The target is a nucleotidyltransferase from Adonisia turfae.

Target sequence: MGTAQSLSNTSEKKILTHKAVAASIQENLQSIQSFDVKSLELFGSVARNEATESSDLDFLVDFNSPATFDRYMDLKFFLENLFKCPIDLVTKRSLKPALQATVLKEAIRVA

Starting nanobody, numbered sequentially: QVQLVESGGGLVQAGGSLRLSCAASGYTFRSKEMGWFRQAPGKEREGVAAMNIAYDMTLYADSVKGRFTISRDKGKNTVYLQMDSLKPEDTATYYCAALRRYPGKPKLLQWGQGTQVTVSS

Computed backbone of the complex, before any changes:
Amino acid sequence: MGTAQSLSNTSEKKILTHKAVAASIQENLQSIQSFDVKSLELFGSVARNEATESSDLDFLVDFNSPATFDRYMDLKFFLENLFKCPIDLVTKRSLKPALQATVLKEAIRVA
Amino acid sequence: QVQLVESGGGLVQAGGSLRLSCAASGYTFRSKEMGWFRQAPGKEREGVAAMNIAYDMTLYADSVKGRFTISRDKGKNTVYLQMDSLKPEDTATYYCAALRRYPGKPKLLQWGQGTQVTVSS
């Protein structure tokens, strides 16, 4: 479980797998929990193992209390610094019913 | 280069309303995430509102919840901030920003020039 430092020390982007993302999240769990995170799920192309070098990382987050602008942005910036790629961060509580089927079908709990 | 232009600021009495606009142009303006920030003299820039248009998500600073509404014009690359029940403490320069990193751009946020909002007692 000590792989986050090797990911963070890499100077070049790599194609991320959902397992590598999950490992990095687990290594940084204390920092992530400091943002009041109840759950964090990976979805999108990385969750489907269809990622390319240019792919976003798509996360679905649920906070213990209603999301605030600052808490959302802090988590977003933390994840962008951790993975060195664009992060699409969506709150679970904001997800419209029409979008839930698509997102929840592929989501993988990572924290 | 993405270019963001804020407009709609002005002088308004407390309790009044203003609507700010943010027009965006450039090859990289496909950001799903846009936000409004503000900076009063002598204070650090603070977040006001954000939206993710792909998932219809909006977020607000506690100080503006229930009074401000972020939205987007479906037919234009324009984001709005409707500001109701304005207070003198809302006085600031308001900035529109793209919240997503773009290829070849190390900065996370790209800023406009700002539009001044002054709320008098």

All structures and outcomes come from computational prediction, and none has been measured.

## Mutant 1: L59I

Following L59I, predicted affinity increases over the starting design. Leucine at this CDR2 position touches target A67 and Y72, while isoleucine also reaches T68 and F69, suggesting that a β-branched side chain fits better. Elsewhere, binder Y55 gains a hydrogen bond to target D58, and binder M57 leaves target S94. This mutant becomes the parent sequence.

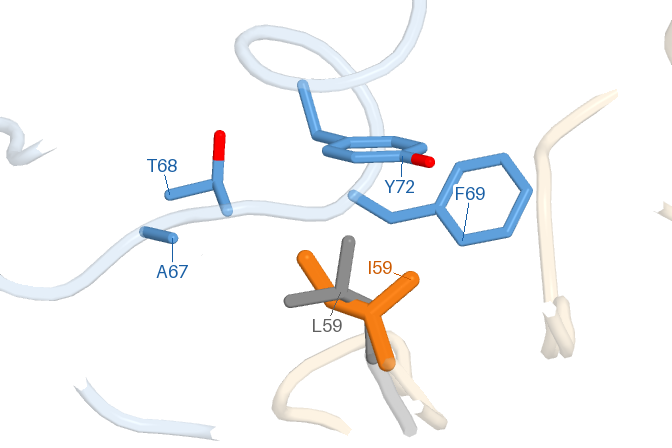
L59I, with the old side chain gray, the new one orange, and target A67, T68, F69 and Y72 blue. Dashes in these pictures mark polar contacts in a single prediction; the description keeps to bonds found in a majority of the models.

## Mutant 2: L109K

Built from the parent sequence, L109K is predicted to bind about equally well. The CDR3 leucine rests against target F77, whereas lysine finds no lasting partner, so this hydrophobic contact appears dispensable. The mutation is not kept.

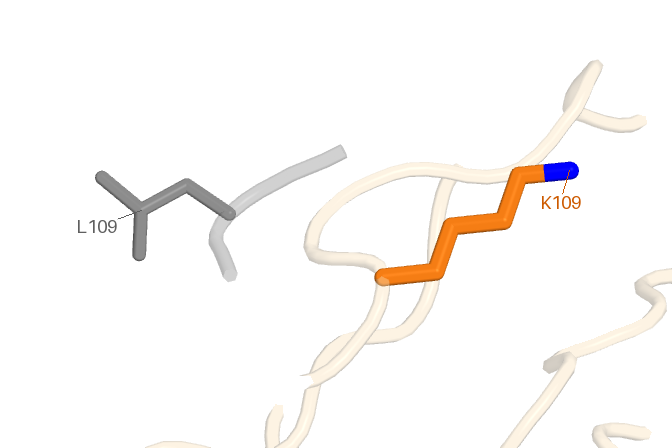
L109K, with the old binder superimposed on the new pose and no target residue near enough to draw.

## Mutant 3: K32R/N52D/R100W

If tested, K32R/N52D/R100W is expected to fall far behind the parent sequence. Originally, binder K32 forms salt bridges with target D56 and D88, binder N52 hydrogen-bonds to D88, and binder R100 pairs with target D56. The mutant cannot be placed reliably. An aspartate facing target D88 may be repelled, but no mutation is isolated.

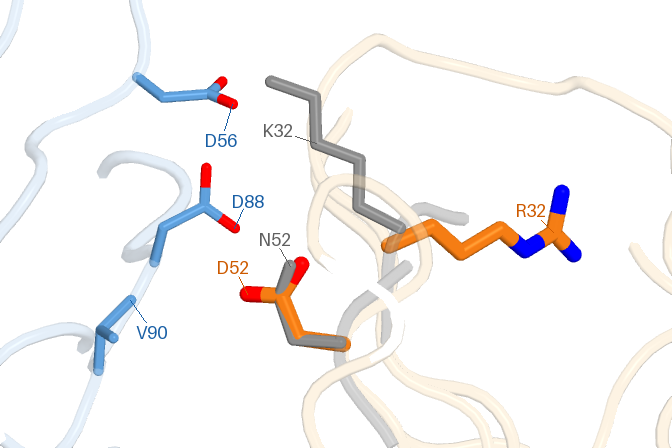
K32R/N52D, overlaid on the earlier pose beside target D56, D88 and V90.

## Mutant 4: Y55S

For Y55S, the model expects binding to fall sharply. The CDR2 tyrosine lies against target F43, D88 and V90 and hydrogen-bonds to D58. Serine only grazes target V90, K96 and L99, and is probably too small to cover this largely nonpolar surface.

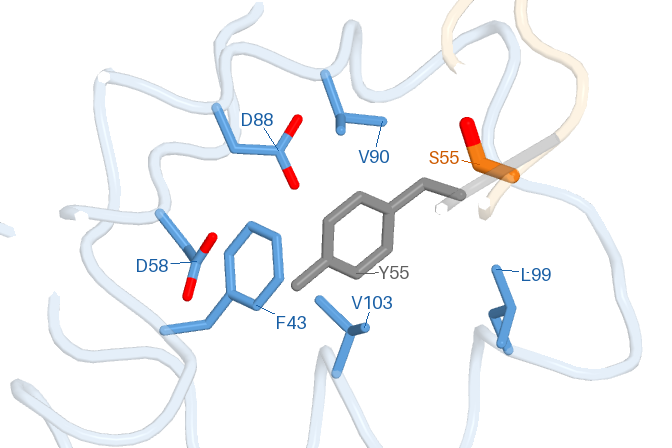
Y55S among target F43, D58, D88, V90 and L99.

## Mutant 5: T58A/I59R

The predicted verdict on T58A/I59R is a large loss. Binder T58 has no persistent contact, but I59 sits against target A67, T68, F69 and Y72. No dependable complex emerges for the mutant. A long, charged arginine in that mostly hydrophobic site is the likelier cause.

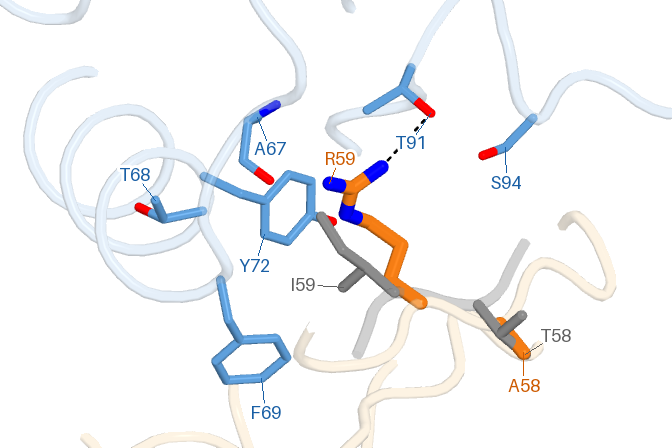
T58A/I59R near target A67, T68, F69 and Y72.

## Mutant 6: E33D/L99I

The modelled grip of E33D/L99I is tighter than that of the parent sequence. In CDR1, the shorter aspartate preserves the hydrogen bond to target Y72 and the salt bridge to K76. In CDR3, isoleucine retains target M73 and adds F77 on the same helix. Contact with target P86 passes from binder R100 to K32. Broader hydrophobic coverage of the helix may contribute, and both mutations are carried forward.

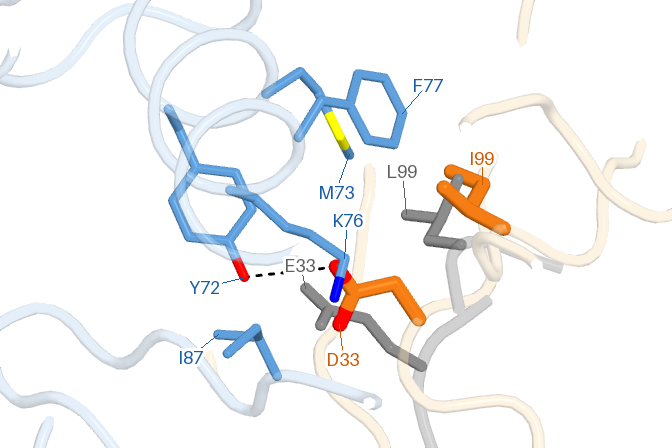
E33D/L99I facing target Y72, M73, K76 and F77.

## Mutant 7: D33M/Y55N/I59M

After D33M/Y55N/I59M, computed affinity decreases greatly. The mutant has no trustworthy pose. It removes the carboxylate paired with target K76, the ring against target F43 and V90, and the branched side chain beside target F69. Any of these could account for the loss.

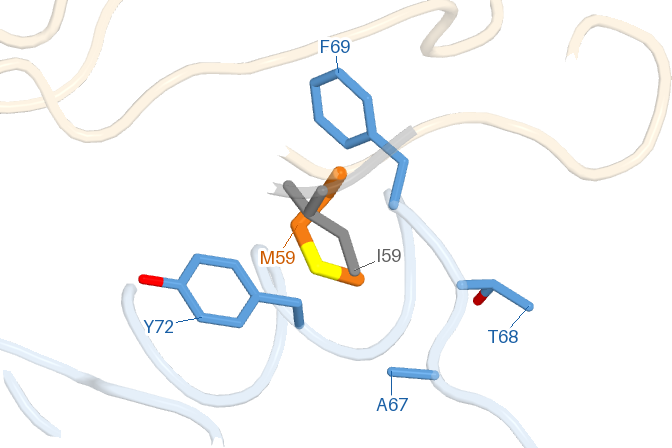
I59M beside target A67, T68, F69 and Y72.

## Mutant 8: A54I/M57L/I59Y

The A54I/M57L/I59Y mutant is predicted to be a much weaker binder than the parent sequence. Binder position 54 loses its faint contact with target D88, and L57 loses target Y72. Binder Y59 hydrogen-bonds to target T91 but gives up T68 and F69. New polar bonds, including one from binder R30 to the target S54 backbone, apparently cannot replace the lost packing.

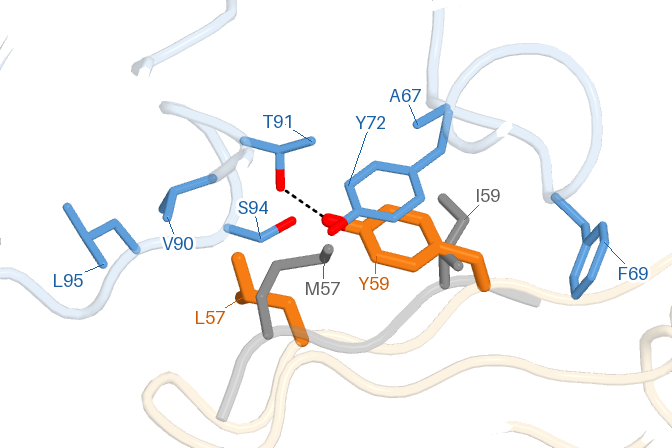
M57L/I59Y among target A67, F69, Y72, V90, T91 and S94.

## Mutant 9: I59V/P106G

In a test, I59V/P106G is expected to come out ahead of the parent sequence. Valine keeps target F69 and Y72 while releasing A67 and T68. Binder K32 now lies against target D56 and D88, and binder D33 against target Y72. Binder position 106 has no stable contact before or after. The smaller valine may permit closer seating, or glycine may relax CDR3. Both mutations enter the parent sequence.

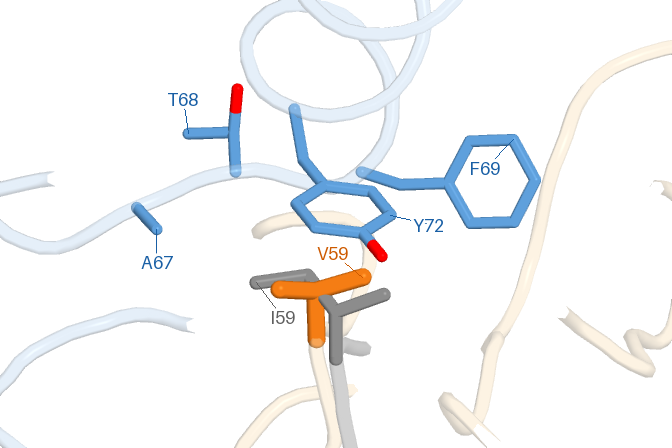
I59V beside target A67, T68, F69 and Y72.

## Mutant 10: D33L/M57I/Y102R

With D33L/M57I/Y102R, the model expects a steep drop in binding. Binder L33 touches target Y72, M73 and K76 but cannot make the hydrogen bond or salt bridge. Binder I57 loses target Y72, R102 loses target K84, and K32 loses packing around the target aspartates. A new contact between binder K107 and target F77 does not appear to compensate.

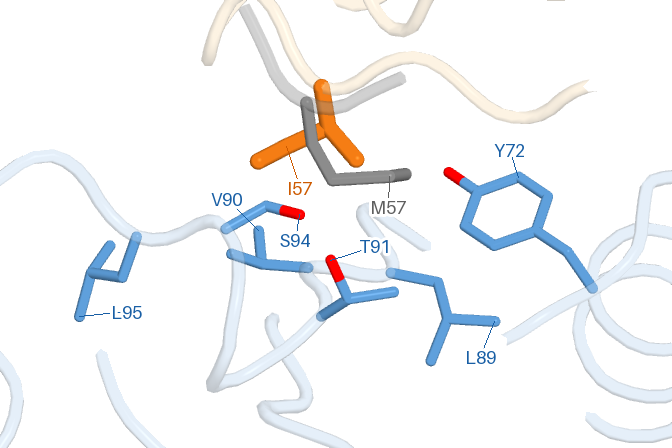
M57I near target Y72, V90, T91 and S94.

## Mutant 11: V59L

For V59L, the computed result is a large loss. Leucine exchanges target F69 for A67, the backbone hydrogen bond between binder Y60 and target F69 disappears, and binder K32 loses packing against target D56 and P86. Together with L59I, this suggests that β-branching at position 59 helps seat the binder against target F69.

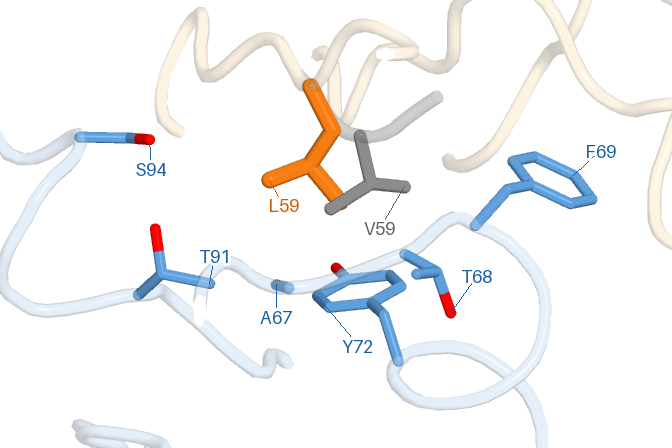
V59L near target A67, F69, Y72 and T91.

## Mutant 12: Y55K/M57I

The predicted hold of Y55K/M57I on the target is far looser than before. In the parent sequence, Y55 covers target F43, D88, V90 and L99, and M57 spans target Y72, V90 and S94. The mutant's placement is uncertain, but the result is consistent with the cost of removing the ring in Y55S.

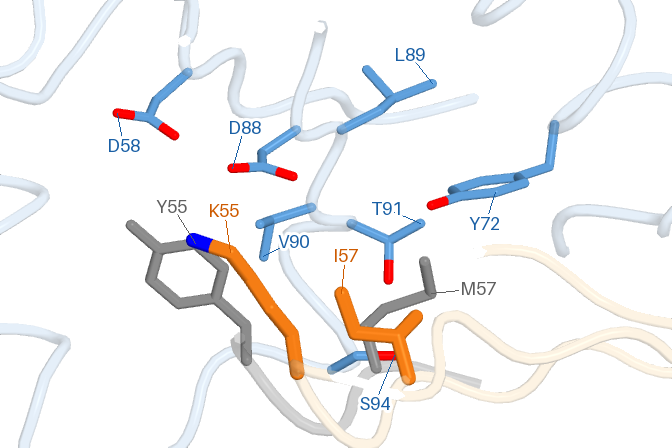
Y55K/M57I near target D58, Y72, D88, V90 and S94.

## Mutant 13: I99L

Following I99L, predicted affinity decreases. Leucine keeps target M73 but loses F77, and binder K32 and D33 also lose some packing. This reversion isolates a benefit of isoleucine, probably its fit against the helix, while leaving the contribution of E33D unresolved.

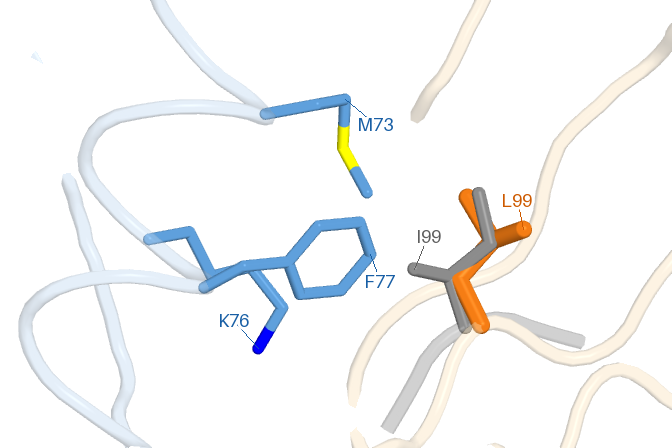
I99L facing target M73, K76 and F77.

## Mutant 14: V59W/R100E

Made from the parent sequence, V59W/R100E is modelled as much the weaker binder. Tryptophan adds target A67 and T91, but binder Y60 loses its backbone bond to target F69, and binder D56 its packing against target K96. Binder E100 leaves target P86 and only brushes E80. Excess bulk at position 59 and repulsion between the glutamates are both plausible causes.

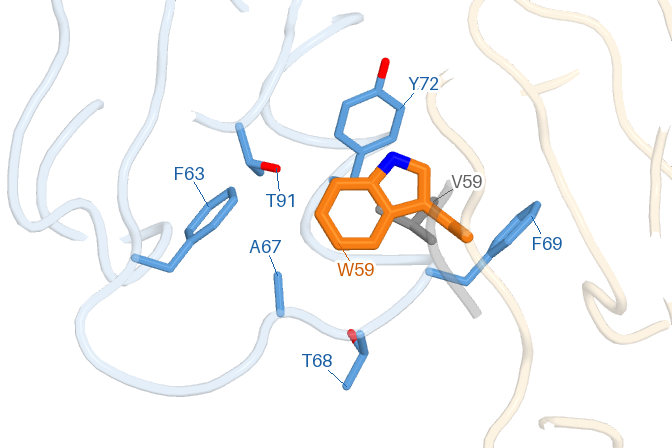
V59W among target F63, A67, F69, Y72 and T91.

## Mutant 15: Y55A/D56H/R101G

If tested, Y55A/D56H/R101G is expected to trail the parent sequence by a wide margin. Of the tyrosine's partners, alanine retains only target V90. Binder H56 still touches target K96, but without the salt bridge, and binder position 101 grazes target E80 either way. Given Y55S, the missing ring probably explains much of the loss.

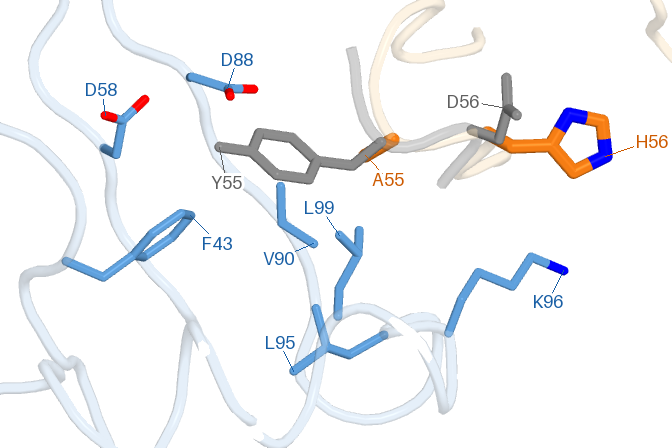
Y55A/D56H near target F43, V90, K96 and L99.

## Mutant 16: R101G/Y102R

For R101G/Y102R, the model expects binding to hold roughly steady. Binder position 101 goes from brushing target E80 to hydrogen-bonding with it through the backbone, while R102 loses the tyrosine's contact with target K84. These changes may offset each other or simply matter little. The parent sequence is unchanged.

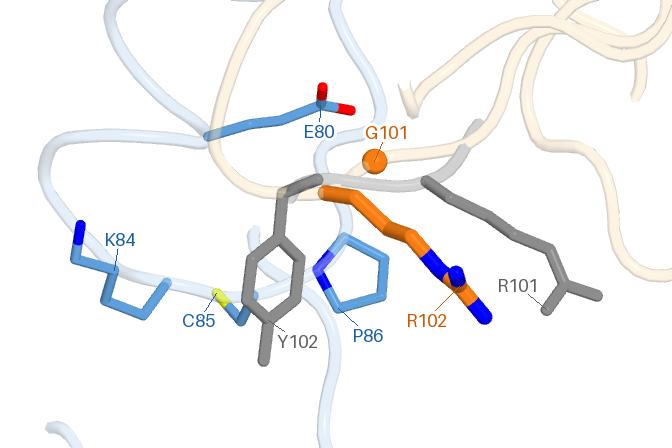
R101G/Y102R beside target E80, K84, C85 and P86.

## Mutant 17: D33F/Y102L

The modelled verdict on D33F/Y102L is a loss. Phenylalanine contacts target Y72, M73 and K76 without the aspartate's polar bonds. Binder L102 loses target K84, and binder K32 again loses packing. As with D33L, nonpolar contact seems a poor substitute for the carboxylate, although neither mutation is made alone.

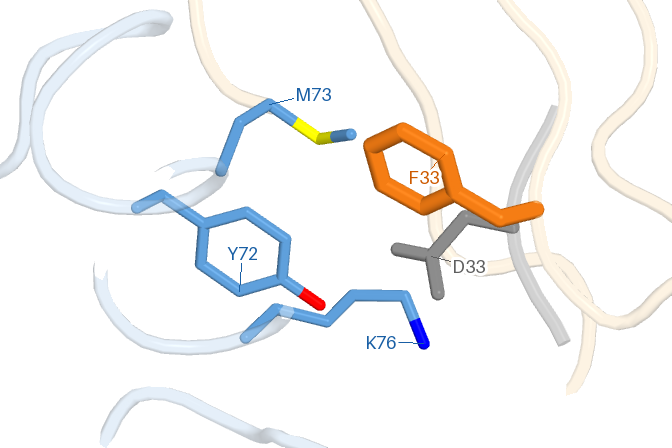
D33F facing target Y72, M73 and K76.

## Mutant 18: R100G/Y102R/K107V

The R100G/Y102R/K107V mutant is predicted to grip the target more tightly than the parent sequence. Its new side chains do not directly explain this: G100 leaves target P86 and only skims K76 and E80, R102 loses target K84, and position 107 still lacks a steady partner. However, binder R101 gains target K84 and C85, and binder L109 gains target F77. Glycine may let CDR3 rearrange, though its effect is not isolated. All three mutations are kept.

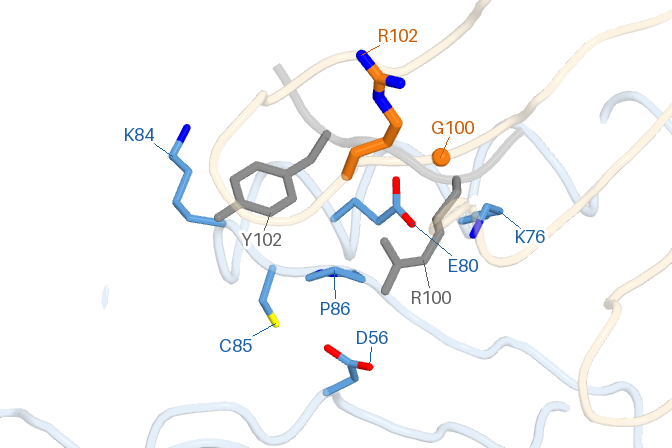
R100G/Y102R near target K76, E80, K84, C85 and P86.

## Final design and target preferences

Mutant 18 is the best design overall and is predicted to bind far better than the starting nanobody. It carries E33D/L59V/L99I/R100G/Y102R/P106G/K107V.

Final sequence: QVQLVESGGGLVQAGGSLRLSCAASGYTFRSKDMGWFRQAPGKEREGVAAMNIAYDMTVYADSVKGRFTISRDKGKNTVYLQMDSLKPEDTATYYCAAIGRRPGKGVLLQWGQGTQVTVSS

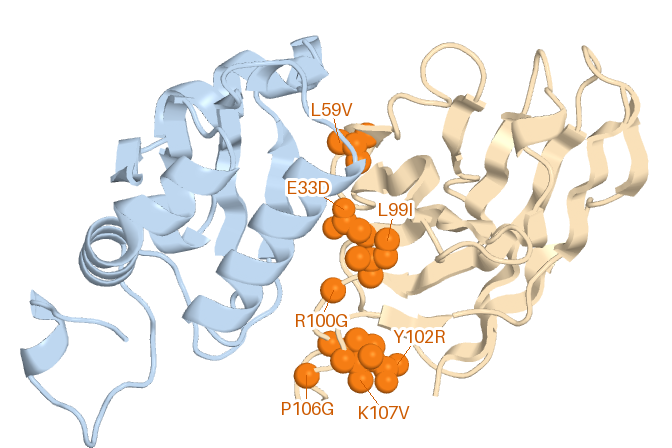
The final complex, with the target pale blue, the binder pale orange, and side chains that differ from the start as orange spheres.

The predictions favor a hydrophobic core built on CDR2. Binder position 55 suits a tyrosine over target F43, V90 and L99, and position 59 a compact, β-branched residue against target F69 and Y72. Binder F37, A50 and the Y60 backbone also engage target F69. Methionine at binder 57 reaches target Y72 where leucine and isoleucine do not, though these are tried only in combination. In CDR3, position 99 favors isoleucine over leucine against target M73 and F77.

Around this core, the favored designs keep complementary polar groups: binder K32 toward target D56 and D88, binder N52 toward target D88, an acid at binder 33 toward target Y72 and K76, and binder D56 toward target K96. CDR3 beyond position 99 appears more tolerant and may benefit from glycine. The predictions disfavor shrinking binder Y55 or placing leucine at 59. On the weaker evidence of combined mutations, they also argue against long or bulky residues at 59 and nonpolar residues at 33.